Side-chain replacements in a nanobody against an AsnC/Lrp family regulator

The target was an AsnC/Lrp family transcriptional regulator from Paracoccaceae: MRCVFVQFRCQPGKTYEVADAIYAREVVSELYSTSGDYDLIAKVYIPEEADVGHWLTGALFDIPGISRTLTTMTFKAF

The binder began as this nanobody, numbered sequentially along the chain: QVQLQESGGGLVQAGGSLRLSCAASGFPVSTSIMGWYRQAPGKEREFVAWIYRNGRTDYADSVKGRFTISRDNAKNTVYLQMNSLKPEDTAVYYCARYKFKHDNAVSYWGQGTQVTVSS

Predicted structure:
């Protein structure tokens, strides 16, 4: 499994709707609301054989109310 | 109650074709990441294909250009069209639904359908 973090910036007033949609898809390990430039952060485990961009786009990025995303790849857990 | 039922397997000569079906119940395939895996005797299960919510597909290198994953959302069914079959494609083929649960990348499996490719 490959671990990535995805931050979501939501349209004004849409954060809870987007969070509910992310949760309902059952494809994230953890999901939190955050302060700063982004509204949500998700921890996502992706199969090693999968293309990360295809996976995230196909699983999450079609949710209405998302205005921006930032994906942070990881390499090693300590 | 999630269920996956594979069908369409059988005995086929090398170079032949088969179409596998996976009838799903308890969830919509249209909103899921669905896949096919296979397991040959004495080997671990290996990835064959994914179909994503948005309809995009990915394939293992060993089947690219020969196999096509698809779905019919009205029938809640996922298909695997297998062309130009080779003896090394002999395996039990499993339909799978991706779901994150307890560190598992795949939550549900069907019973499998046997594909045997003779020379």

Every structure and every effect on binding described here was predicted by computation, and none was measured.

1. The first trial made the replacement D58->N in the binder's CDR2, where the aspartate lay against target H54 and hydrogen-bonded to it. This was predicted to be damaging, so the starting design remained the parent, the best design so far. The variant could not be placed reliably on the target. Since asparagine has nearly the shape of aspartate, the negative charge may have mattered.

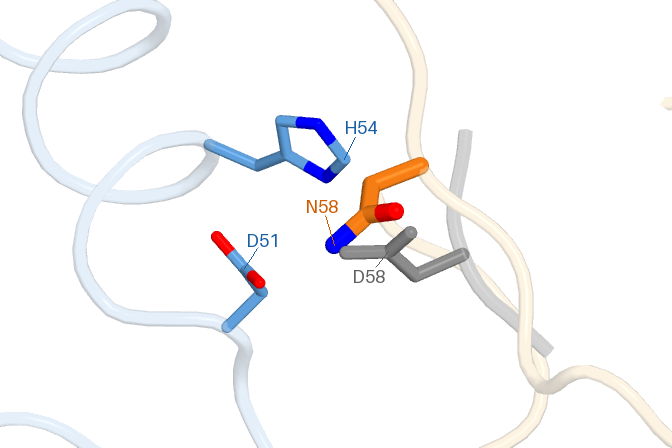
Binder D58->N near target D51 and H54, with the old side chain in gray, the new one in orange and target residues in blue. The close-ups each come from a single predicted structure, whose polar contacts are dashed; the text counts only contacts that most of the models share.

2. Next, D58->E lengthened the same binder side chain, the partner of target H54, by one carbon. The prediction was again damaging, and the binding geometry was uncertain. Glutamate retains the charge, so charge alone was apparently not enough. The carboxylate probably also had to sit at the distance that aspartate provided.

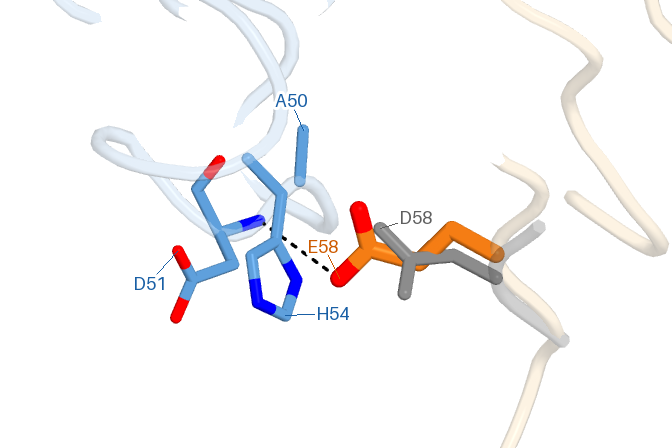
Binder D58->E beside target A50, D51 and H54.

3. Two binder aromatics changed together in W50->H and Y98->K. W50 in CDR2 had rested on target W55, while Y98 in CDR3 had touched target V27, P47 and W55 and hydrogen-bonded to the backbone of Y45. The pair was predicted to be severely damaging. No dependable arrangement of the complex emerged. Polar side chains plausibly suited this hydrophobic patch poorly, though neither replacement could be blamed individually.

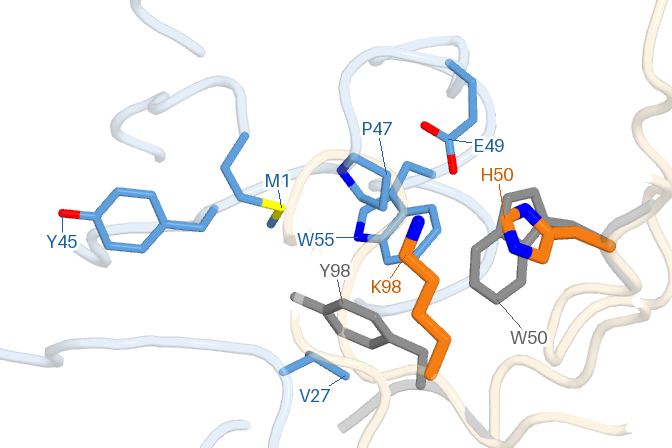
Binder W50->H and Y98->K laid onto the parent's pose, with target M1, V27, Y45, P47, E49 and W55.

4. This trial combined R56->K with F100->L. Binder R56 had hydrogen-bonded to target H54, and binder F100 had covered target V27, V28, S29 and Y45 while pairing backbones with E26. The replacements were predicted to be tolerated, without displacing the parent. Lysine made no lasting contact, whereas leucine kept those of phenylalanine, suggesting that neither the arginine's bond nor the aromatic ring was essential.

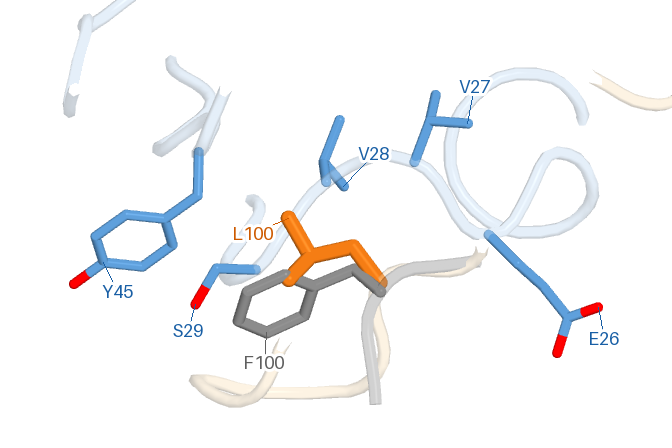
Binder F100->L against target E26, V27, V28, S29 and Y45.

5. The binder then received D58->H, at the contact with target H54, and A105->I, where the CDR3 alanine touched target M1. Together they were predicted to be damaging. The variant's placement was too uncertain to assign contacts. Losing the aspartate could have been sufficient, given the first two trials, so the effect of the larger isoleucine remained unknown.

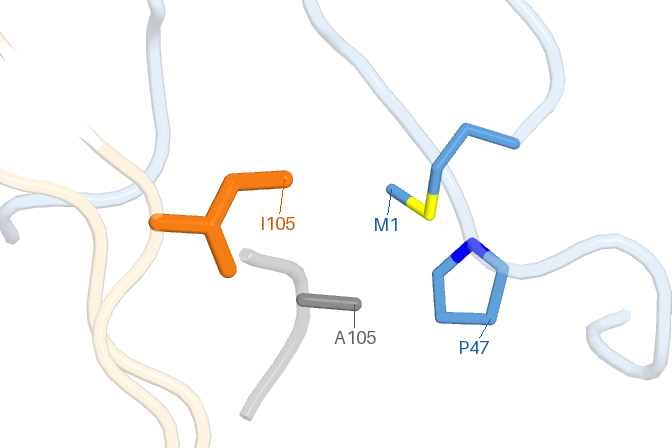
Binder A105->I laid onto the parent's pose, near target M1 and P47.

6. With Y98->W, a larger ring replaced the binder tyrosine that sat on target V27, P47 and W55 and bonded to the Y45 backbone. Predicted binding was essentially unchanged, and the parent stayed. Tryptophan touched target M1, P47 and W55 but lacked the hydrogen bond, and binder A105 lost its contact with M1. The broader ring may have made up for these losses.

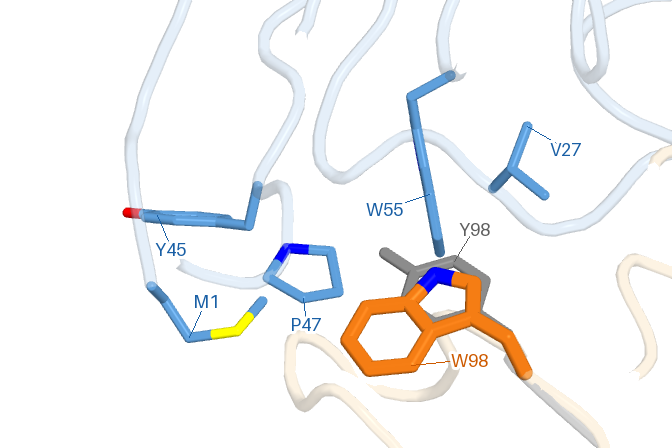
Binder Y98->W among target M1, V27, Y45, P47 and W55.

7. The replacement F100->V put a short, branched side chain where the binder's ring had spanned target V27, V28, S29 and Y45. It was predicted to be tolerated and was not carried forward. Valine kept the backbone bond to target E26 and touched E26 through S29, while binder A105 took over the contact with target Y45. That exchange may explain the even result.

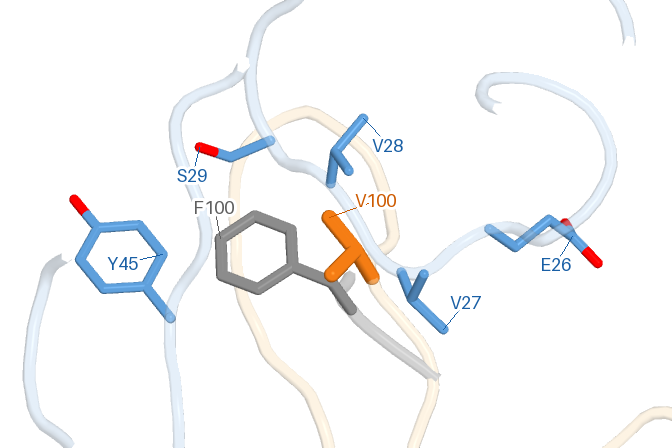
Binder F100->V with target E26, V27, V28, S29 and Y45.

8. In D58->L, the binder aspartate that bonded to target H54 gave way to a nonpolar residue of similar size. The computed effect was damaging, with no trustworthy placement of the nanobody. Leucine's side chain has neither a charge nor a hydrogen-bond acceptor, so the result fitted the idea that this position preferred a short carboxylate.

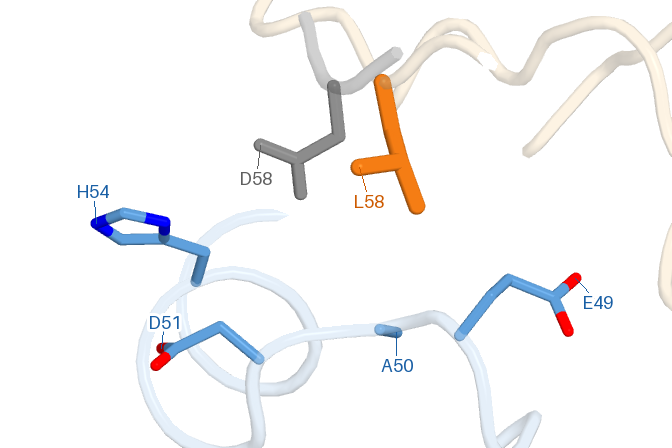
Binder D58->L near target E49, A50, D51 and H54.

9. In the binder's CDR1, I33->L shifted the branch point of a side chain that nestled against target W55 and A59. This was predicted to be neutral, and the parent kept isoleucine. Leucine reached the same two residues, presumably because it offered the same volume and hydrophobic character.

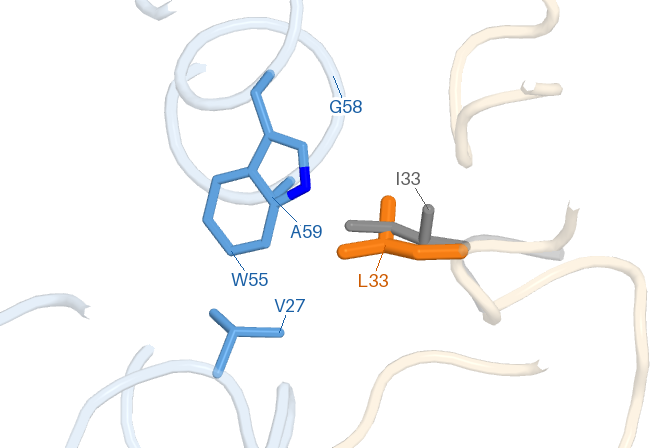
Binder I33->L beside target V27, W55, G58 and A59.

10. The replacements Y52->F and K99->A came together. Binder Y52 had lain against target H54, W55 and G58, and binder K99 had formed a salt bridge with target E26. The pair was predicted to be tolerated, leaving the parent in place. Phenylalanine retained the W55 and G58 contacts, alanine only grazed E26, and binder R53 lost its backbone bond to target G58. Binder K101 now bridged to target E26, perhaps standing in for the missing lysine.

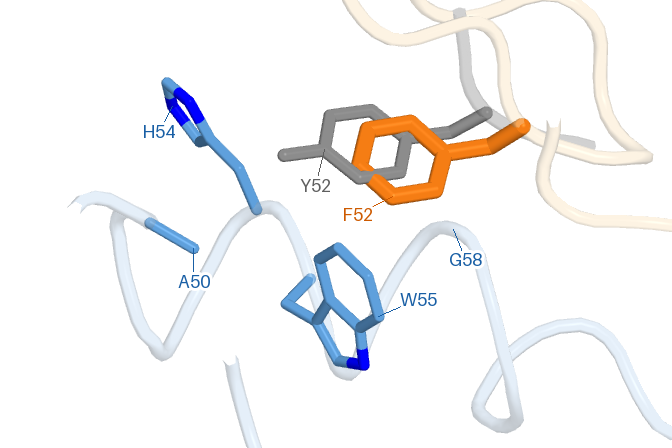
Binder Y52->F with target A50, H54, W55 and G58.

11. With F100->S, a small polar residue replaced the binder ring that covered target V27, V28, S29 and Y45. This was predicted to be advantageous, and the variant became the parent. Serine kept the backbone bond to target E26 and still touched V27 and V28. Binder H102 gained a backbone bond to target S29 and binder A105 reached target Y45, although binder D103 came near the like-charged target E30. Serine probably let CDR3 settle more closely along the target's strand.

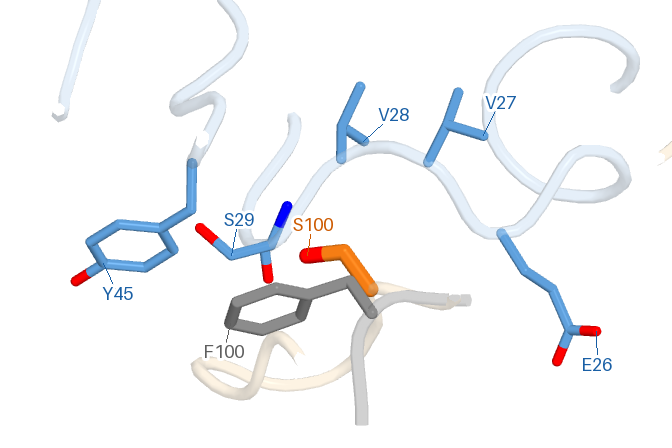
Binder F100->S alongside target E26, V27, V28, S29 and Y45.

12. Further along the binder's CDR3, S107->N changed a residue with no persistent contact with the target. The prediction was advantageous, and asparagine was carried forward. It made no persistent contact either, though binder I33 now touched target V27. The contacts did not clearly explain the gain.

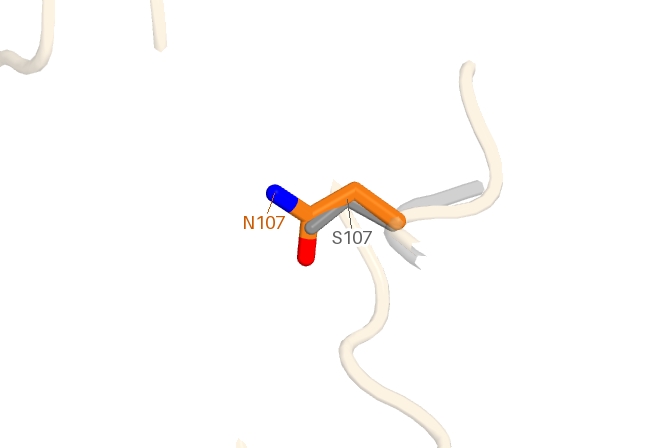
Binder S107->N, with no target residue close enough to be drawn.

13. The next replacement was S100->L. In this parent, the binder serine touched target V27 and V28 and hydrogen-bonded to the backbones of E26 and S29. Leucine was predicted to be strongly damaging. It spread onto target V44 and Y45 but lost serine's bond to S29. Binder H102 and D103 rearranged their bonds to target S29, binder K101 lost its salt bridge to target E26, and binder I33 left target V27. Leucine had been an acceptable substitute for phenylalanine, but its extra packing apparently could not replace the polar network around serine.

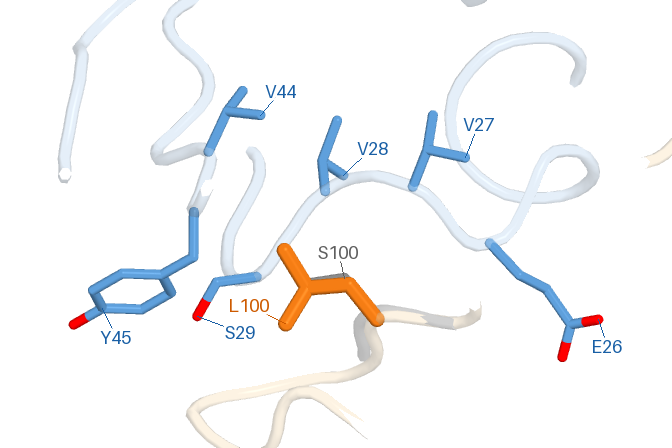
Binder S100->L among target E26, V27, V28, S29, V44 and Y45.

14. Two CDR2 side chains were shortened by W50->L and R56->S. Binder W50 had been touching target P47 and W55, and binder R56 had hydrogen-bonded to target H54. Predicted to be advantageous as a pair, both replacements entered the parent. Leucine stayed against target W55, while serine merely brushed G58. The reduced contacts offered no obvious reason for the gain, and neither replacement was tested alone.

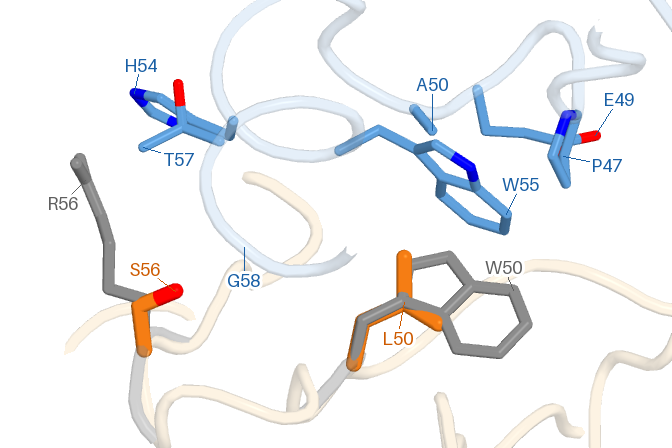
Binder W50->L and R56->S near target P47, H54, W55 and G58.

15. This trial paired I33->R with Y52->N. Binder I33 had contacted target V27, W55 and A59, and binder Y52 had contacted target H54, W55 and G58. The combination was predicted to be highly damaging, and the nanobody had no well-defined position on the target. Exchanging two hydrophobic neighbors of target W55 for charged and polar groups was a likely cause, although their shares could not be separated.

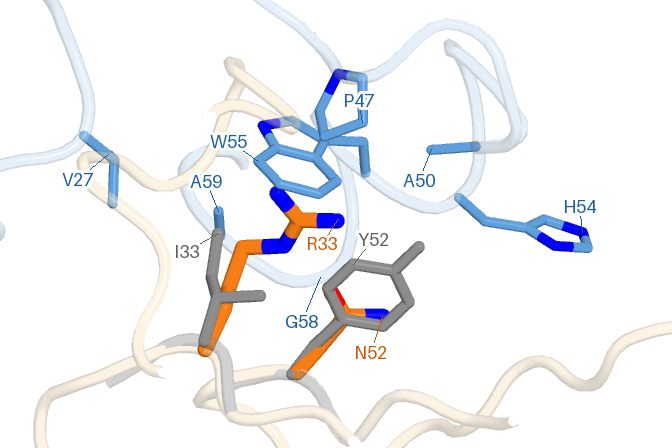
Binder I33->R and Y52->N laid onto the parent's pose, with target V27, H54, W55, G58 and A59.

16. The replacement D103->G removed a binder side chain that formed a salt bridge with target K43 but also pressed against the negatively charged target E30. It was predicted to be advantageous and gave a new parent. Glycine kept only the existing backbone bond to target S29. Relief from repulsion probably outweighed the lost salt bridge, and glycine's flexibility may also have eased the backbone pairing.

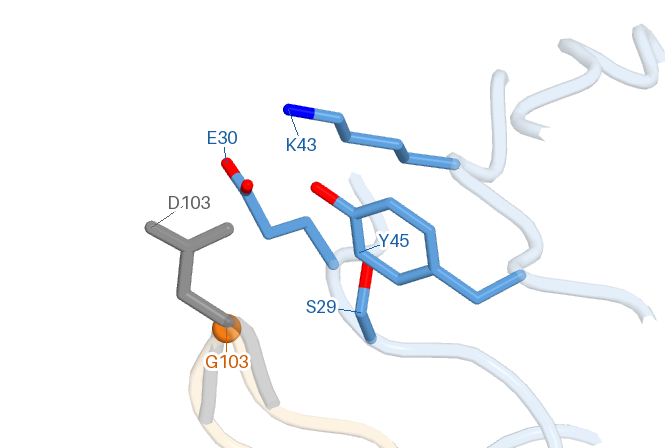
Binder D103->G beside target S29, E30, K43 and Y45.

17. On its own, I33->N placed an amide where the binder isoleucine met target V27, W55 and A59. The predicted effect was severely damaging. Asparagine held only the W55 contact, binder Y52 left target G58, and binder A105 left target M1. New contacts from binder L50 and Y98 to target A50 and P47, respectively, did not compensate. A polar group was probably costly to bury at this hydrophobic site.

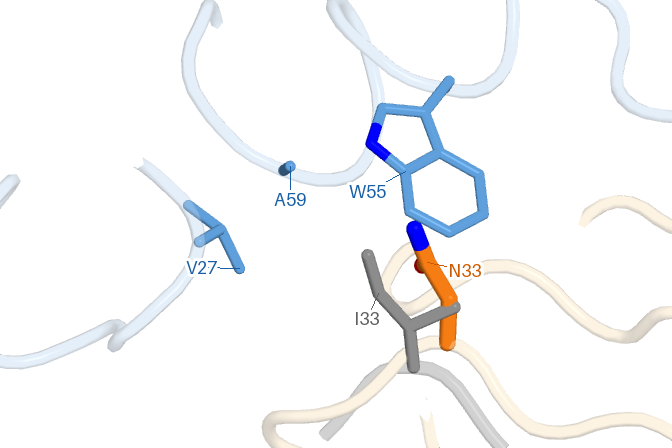
Binder I33->N facing target V27, W55 and A59.

18. In I33->Y and K101->V, the binder changed both its contact with target V27, W55 and A59 and a salt bridge to target E26. This was predicted to be strongly damaging. Tyrosine hydrogen-bonded to the backbones of target W55 and A59 but lost V27, and valine touched E26 without pairing charges. Binder Y52 lost its packing against target G58, and binder N54 its backbone bond there. The bulky ring may have displaced CDR2, though the lost charge could also have contributed.

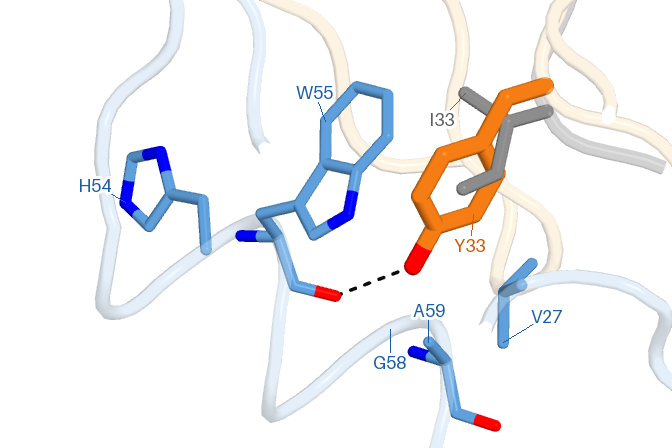
Binder I33->Y among target V27, H54, W55, G58 and A59.

The best design overall came from trial 16 and carried W50->L, R56->S, F100->S, D103->G and S107->N. It was predicted to bind far better than the starting design, with a confidently modelled interface.

Its sequence was: QVQLQESGGGLVQAGGSLRLSCAASGFPVSTSIMGWYRQAPGKEREFVALIYRNGSTDYADSVKGRFTISRDNAKNTVYLQMNSLKPEDTAVYYCARYKSKHGNAVNYWGQGTQVTVSS

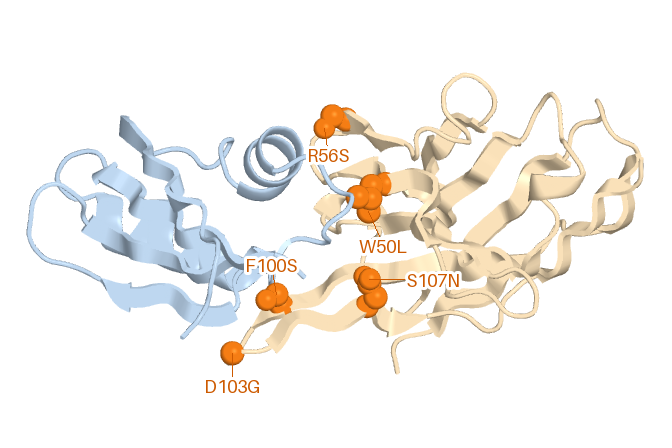
The whole final complex, with the target in pale blue, the binder in pale orange and the side chains that differ from the start as orange spheres.

Taken together, the predictions favored a hydrophobic cluster around target W55, built from binder positions 33, 50, 52 and 98. Position 33 suited a medium aliphatic residue, isoleucine or leucine. Leucine sufficed at 50, and positions 52 and 98 each accepted another aromatic ring. Beside this cluster, binder D58 faced target H54 and was preferred to every alternative tried.

Along target E26 to S29, the predictions favored a CDR3 held by backbone hydrogen bonds, with serine at binder position 100 and glycine at 103. Binder R97, K99 and K101 supplied positive charge around target E26, although K99 appeared dispensable in one paired trial. Binder N107 was favored for unclear reasons, and S56 was assessed only alongside L50.

The predictions argued against putting strongly polar or charged side chains into the hydrophobic cluster, giving up binder D58, using a bulky hydrophobic residue at binder position 100 or probably a large ring at 33, and placing an acid beside target E30. On this surface, they rewarded matched chemistry and close backbone pairing more than additional side-chain contact.